The target was translation initiation factor IF-3 from an uncultured Oscillibacter species, possibly a single domain of it: MNYGKFRFEQSKREKEARKNQHVVEIKEIRMSPGIDIGDFNTKLKNAQKFIAEGNRVKVSVRFRGREMAHTDIGRTLLKRFAEQCAETAALDKDAKLEGRMMSIFLSPKTGK

The starting binder was an antibody Fv: VH: QVQLQQSGPELVRPGASVKMSCKASGYFSDEAAFHWVKQRPGQALEWIGMISYRSGSTTLNQKFRGKATLNVDKSSNTAYMQLSSLTSEDSAVYYCARLEVPGDYWGQGTTLTVSS VL: DIQMTQSPASLSASVGETVTITCRASENLLTPETWYQQKQGKSPQLLVYNGSPDSEGVPSRFSGSGSGTQFSLKINSLQPEDFGGYFCQHYEGGTATFGGGTKLEVK

The site centred on the target's S32–D36 loop and the helix running from I37 to K45, flanked by a helical surface bearing L77, R80 and Q84. Heavy-chain (HC) CDR-H3 lay against I35, I37, F40 and L77, while the light chain (LC) reached from D36 to K45 and across to R80 and Q84. Binder residues carry HC or LC here, numbered sequentially along each chain, and unprefixed residues are the target's. All structures and binding outcomes are computer predictions, not measurements.

The first round, HC S29E + LC N50L + LC G93R, was predicted to be severely damaging. No reliable pose emerged, so any explanation rests on the old contacts. Leucine could not repeat the hydrogen bond from LC N50 to Q84, and arginine may have been too bulky where LC G93 skimmed T42. HC S29 had no stable contact to lose.

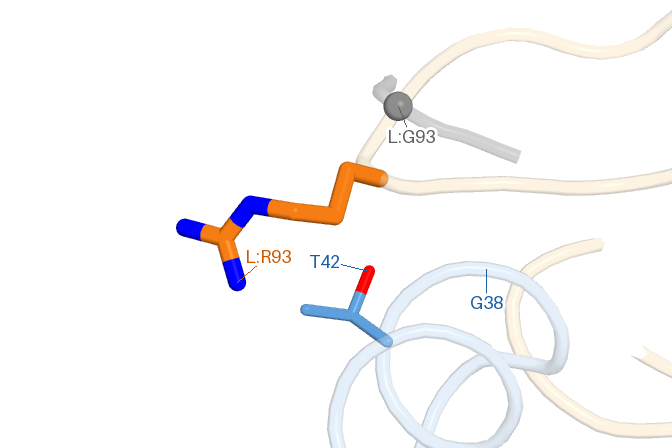
LC G93R laid onto the earlier pose near G38 and T42, with the old residue gray, the new one orange and the target's residues blue. The close-ups each come from a single predicted structure, whose polar contacts are dashed; the text counts only contacts that most of the models share.

HC F28I + HC L99S + LC D54L + LC Y91V was expected to reduce affinity sharply, again leaving the pose uncertain. LC D54 had formed a salt bridge with R80, and LC Y91 had hydrogen-bonded to D36 while covering I37 and G38. Neither replacement could supply that polar chemistry. HC F28 had also rested on R66 and E67, so the blame could not be placed on one mutation.

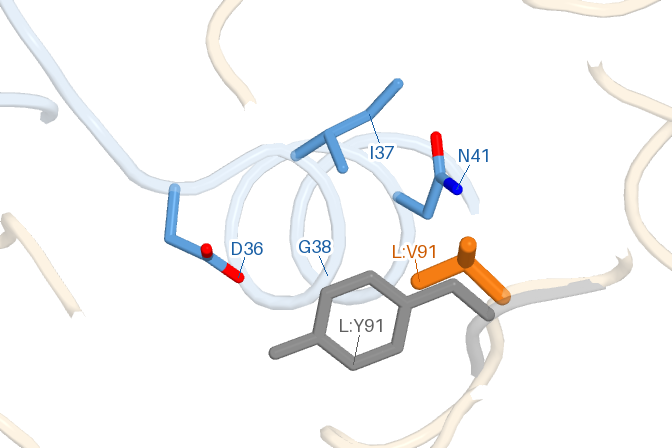
LC Y91V with target D36, I37, G38 and N41.

HC L99G + HC V101P was also predicted to be highly damaging, with no credible complex. Both original CDR-H3 residues made main-chain hydrogen bonds, HC L99 with I37 and HC V101 with I35. Glycine may have loosened the loop, and proline has no amide hydrogen to donate, but their effects were not separated.

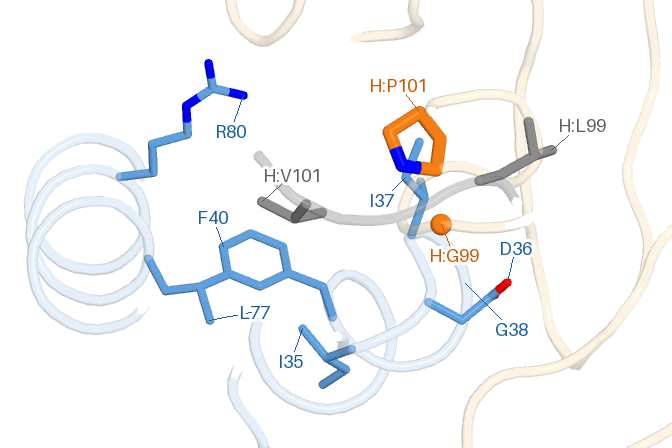
HC V101P and HC L99G laid onto the earlier pose beside I35, I37, F40 and L77.

In round four, HC L99R + LC L30W + LC T31D + LC Y91N was expected to reduce affinity greatly, and no dependable pose was found. It removed the LC Y91 ring from I37 and G38 and put a charge where LC T31 had met N41. Every variant so far that replaced HC L99 had fared badly, suggesting that its side chain supports the loop, though it was never changed alone.

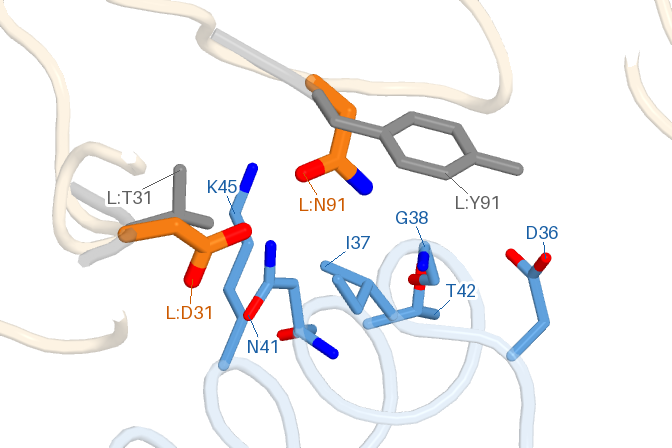
LC Y91N and LC T31D laid onto the earlier pose near D36, I37, G38 and N41.

HC E100M + HC V101P + HC P102L + LC L30G was expected to enhance affinity, and became the parent sequence. HC P101 gave up valine's main-chain bond but nestled among I35, I37, F40 and L77. HC L102 extended the old proline's contact with T76 to L77 and R80. HC M100 stayed against G34, whose backbone gained a hydrogen bond from HC R98, while LC G30 made no lasting contact and LC N50 lost its bond to Q84. Fuller nonpolar coverage was the likely benefit. Proline could evidently be accommodated at HC 101, so round three's result probably reflected HC L99G or the different neighbours.

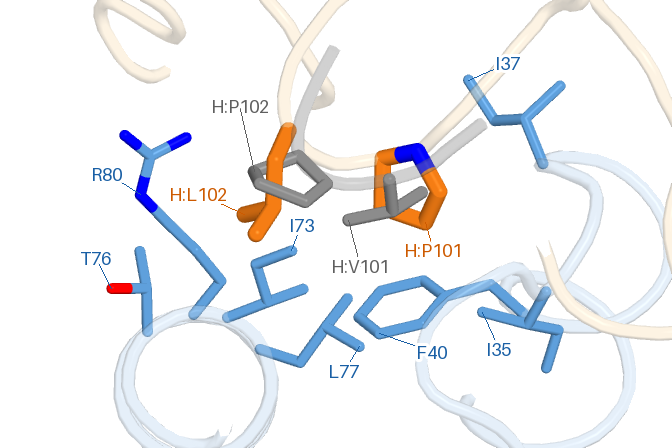
HC V101P and HC P102L with I35, I37, F40, T76, L77 and R80.

HC R98M + HC L102A + LC D54E + LC E92V was predicted to be tolerated, with no gain, and the parent sequence stood. The HC R98 bond to G34 and the LC E92 salt bridge to K45 disappeared, and HC A102 reached only T76 and L77. New interactions may have compensated: LC E54 paired with K79, HC Y27 bonded to E67, and LC N50 recovered Q84.

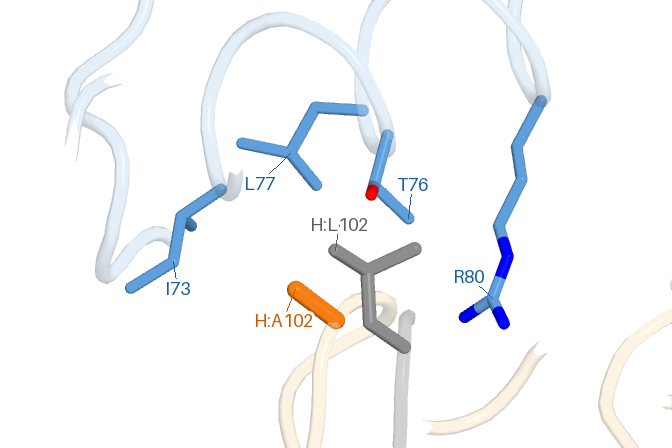
HC L102A beside I73, T76, L77 and R80.

Round seven, HC R54Y + LC P32F, was predicted to be advantageous and was carried forward. LC P32 had only grazed Q84, whereas phenylalanine lay across N41, L44 and K45, where leucine and the lysine's aliphatic stem suit an aromatic ring. That seems the likelier source of the gain, since HC 54 had no stable contact before or after. CDR-H1 also shifted, with HC Y27 bonding to the P33 backbone and HC E31 approaching the like-charged D39.

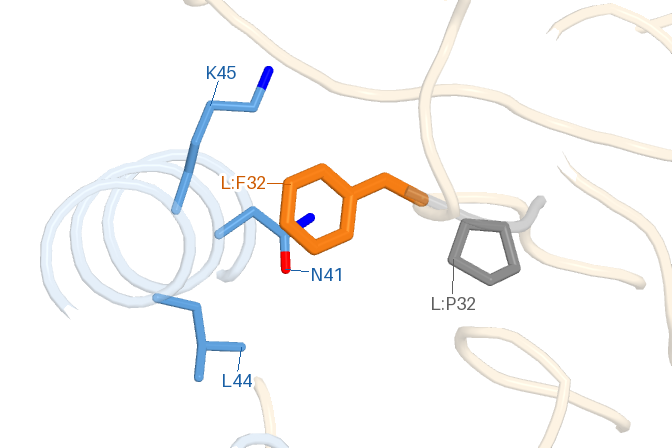
LC P32F against N41, L44 and K45, with the old binder laid onto the new pose.

A large loss of affinity was expected from HC E31R + HC R98Y + HC M100F + HC L102G, which gave no trustworthy pose. In the parent sequence, HC E31 hydrogen-bonded to S32 and the D36 backbone, touched I35 and paired with K43. Arginine would have brought a positive charge toward that lysine. The other mutations disturbed both CDR-H3 contacts with G34 and stripped the leucine from T76, L77 and R80.

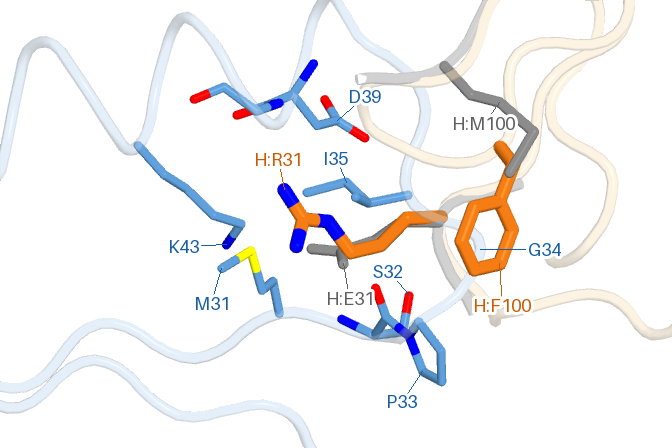
HC E31R and HC M100F laid onto the earlier pose near S32, G34, I35, D39 and K43.

HC S29T + HC D30E + HC H35F + HC R98T was predicted to be very damaging, and its placement was unresolved. All four original residues made polar contacts: HC S29 with S32 and G34, HC D30 with R64, HC H35 with D36, and HC R98 with G34. Such bonds depend on reach and angle, so even the two conservative mutations may have mattered, and phenylalanine could not replace histidine's hydrogen bond.

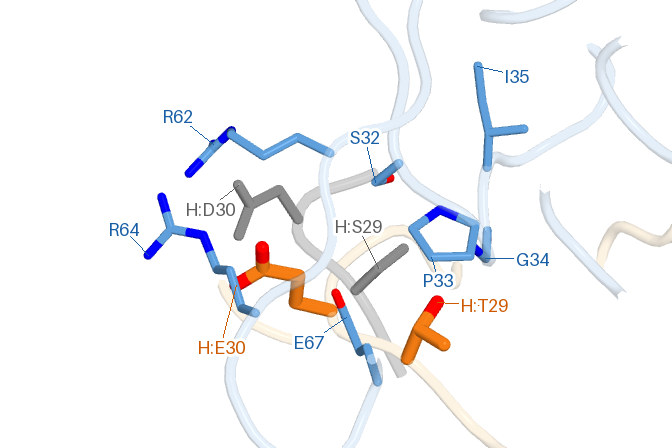
HC S29T and HC D30E laid onto the earlier pose near S32, G34 and R64.

HC S52R + LC G30L was expected to enhance affinity and gave the next parent sequence. The CDR-H2 serine had made no lasting contact, but arginine was long enough to form a salt bridge with D39. This plausibly also offset the repulsion between D39 and HC E31. The restored LC L30 only brushed K45, and HC Y27 let go of P33.

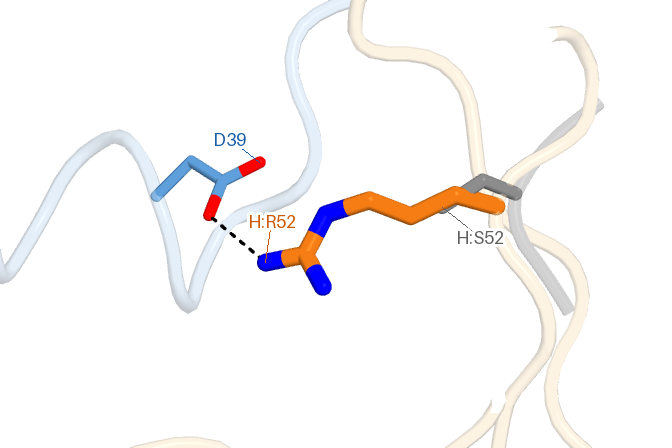
HC S52R with target D39.

Round eleven, HC F28Y + HC R52L + LC F32V + LC Y91F, was expected to reduce affinity steeply. HC L52 lost the D39 salt bridge, and LC V32 kept only a glancing contact with N41, consistent with the value of the preceding gains. LC F91 still covered I37 and G38 but lacked the hydroxyl for D36. HC Y28 was out of steady contact, and HC E31 lost part of its hold on S32 and I35.

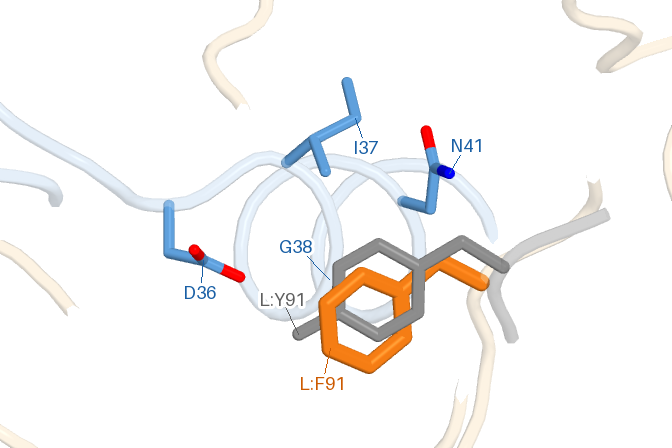
LC Y91F with D36, I37, G38 and N41.

HC E31N + HC R98K + HC P101T was predicted to be damaging. The shorter, neutral HC N31 left S32, D36 and K43 for G34 and E67. HC K98 did not reproduce arginine's bond to G34, and HC T101 retained I37 and F40 but lost I35 and L77. HC F28 picked up new contacts, apparently too little to make up for these losses and the broken salt bridge between HC D30 and R64.

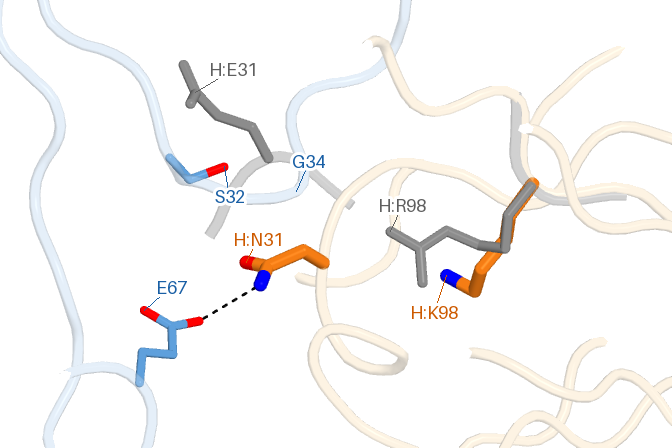
HC E31N and HC R98K near S32, G34 and E67, with the old binder laid onto the new pose.

Reduced affinity was also expected for HC Y27V + HC M100A + HC L102I. HC I102 kept leucine's partners, and HC V27 touched both R66 and E67. The clearer loss was at HC 100, where alanine no longer covered G34, and the neighbouring HC P101 came away from I35. Methionine's length may therefore have helped seat the loop.

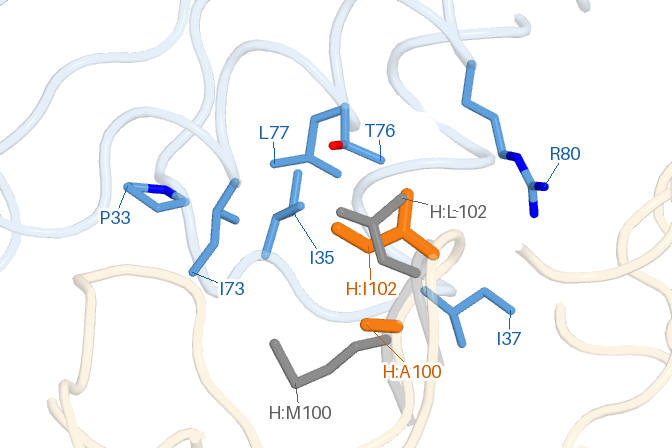
HC L102I and HC M100A with I35, I37, T76, L77 and R80.

LC P53F + LC Y91L + LC G94D was predicted to be roughly neutral and was not kept. LC L91 lost the D36 hydrogen bond but preserved contact with I37 and G38 and the main-chain bond to N41. LC G93 gained a backbone bond to G38, while LC F53 hardly reached R80 and LC D94 made no stable contact. The tyrosine hydroxyl was thus dispensable in this setting.

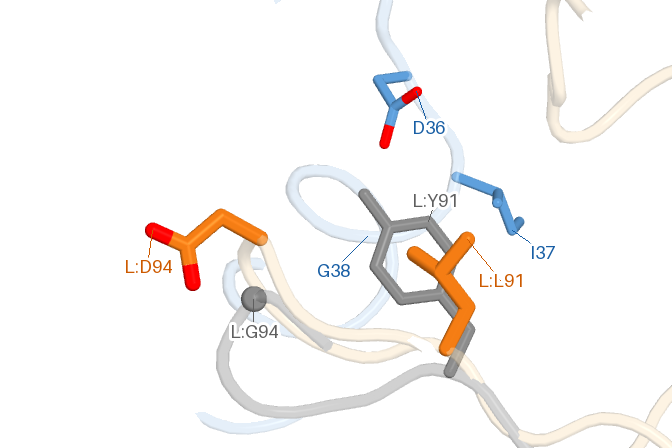
LC Y91L and LC G94D near D36, I37 and G38.

HC R98Q + LC L30W + LC N50S + LC Y91L was expected to reduce affinity. LC L91 behaved as before, LC S50 still bonded to Q84, and LC W30 found no partner. HC Q98 lost the G34 bond, and HC E31 lost its K43 salt bridge and a backbone bond to S32. Since the G34 bond had been given up without net cost in round six, the combined losses are a better explanation than that one alone.

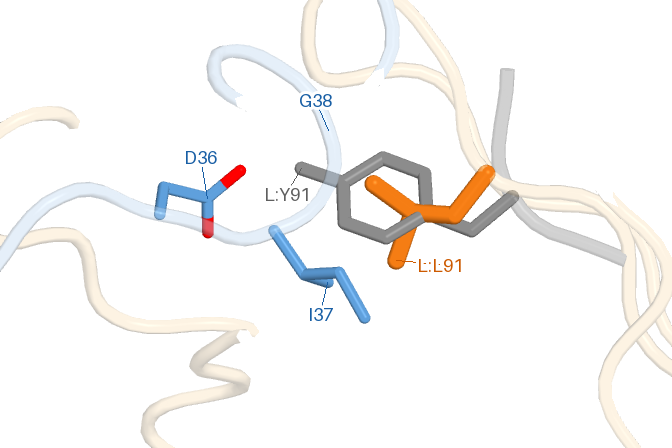
LC Y91L beside D36, I37 and G38.

LC E33L + LC S52R + LC G94D was predicted to be advantageous and became the parent sequence. LC R52 reached Q84, where serine had made no steady contact. LC L33 and LC D94 stayed off the target, yet LC N50 gained a hydrogen bond to N41, and LC E92 settled against N41 and bonded to T42. The light chain may have seated better along the helix, although no single mutation could be credited.

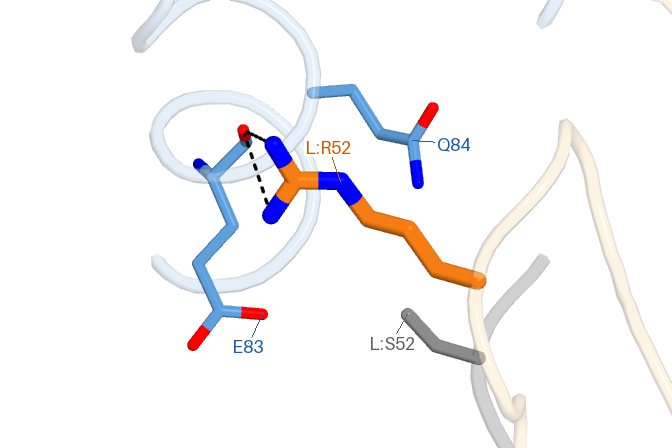
LC S52R with E83 and Q84.

HC S29Y + HC E31Q was expected to leave affinity about unchanged, so the parent sequence was retained. HC Q31 kept hydrogen bonds to S32 and the D36 backbone, shedding both the K43 salt bridge and the D39 repulsion. Unlike asparagine, it preserved glutamate's length, which perhaps mattered more than charge. HC Y29 lost the G34 bond and merely skirted E67, while HC F28 gained contacts with P33, E67 and H70.

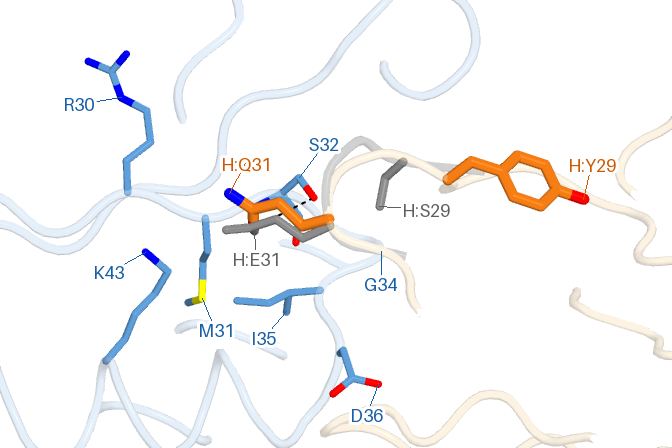
HC E31Q and HC S29Y with M31, S32, G34, I35, D36 and K43.

The best design was the one from round sixteen, with a confidently modelled interface and predicted binding far better than the start. It carried HC S52R + HC R54Y + HC E100M + HC V101P + HC P102L and LC P32F + LC E33L + LC S52R + LC G94D.

Its sequence was: VH: QVQLQQSGPELVRPGASVKMSCKASGYFSDEAAFHWVKQRPGQALEWIGMIRYYSGSTTLNQKFRGKATLNVDKSSNTAYMQLSSLTSEDSAVYYCARLMPLGDYWGQGTTLTVSS VL: DIQMTQSPASLSASVGETVTITCRASENLLTFLTWYQQKQGKSPQLLVYNGRPDSEGVPSRFSGSGSGTQFSLKINSLQPEDFGGYFCQHYEGDTATFGGGTKLEVK

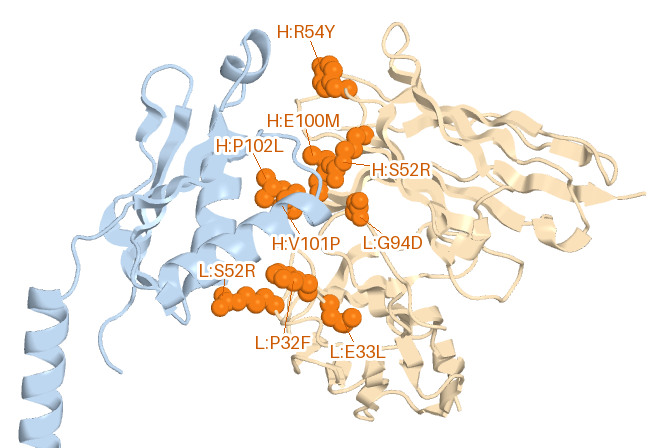
The whole final complex, with the target pale blue, the binder pale orange and side chains differing from the start as orange spheres.

For this target, the predictions favored a nonpolar CDR-H3 over G34, I35, I37, F40 and L77, with leucine retained at HC 99, methionine at HC 100, proline at HC 101 and an aliphatic residue at HC 102. Along the helix they favored phenylalanine at LC 32 against L44 and K45, and tyrosine or leucine at LC 91 over I37 and G38. The polar margins suited arginine at HC 52 for D39 and glutamate or glutamine at HC 31 for the S32–D36 loop. The best design also held D36 with HC H35, R64 with HC D30, G34 with HC R98, Q84 with LC R52, R80 with LC D54 and K45 with LC E92, though several of these contacts appeared negotiable. With the caveat that mutations always came in groups, the predictions argued against replacing HC L99, shrinking HC 100 or LC 32, shortening or reversing the charge of HC 31, and disturbing several polar contacts around the target's loop at once.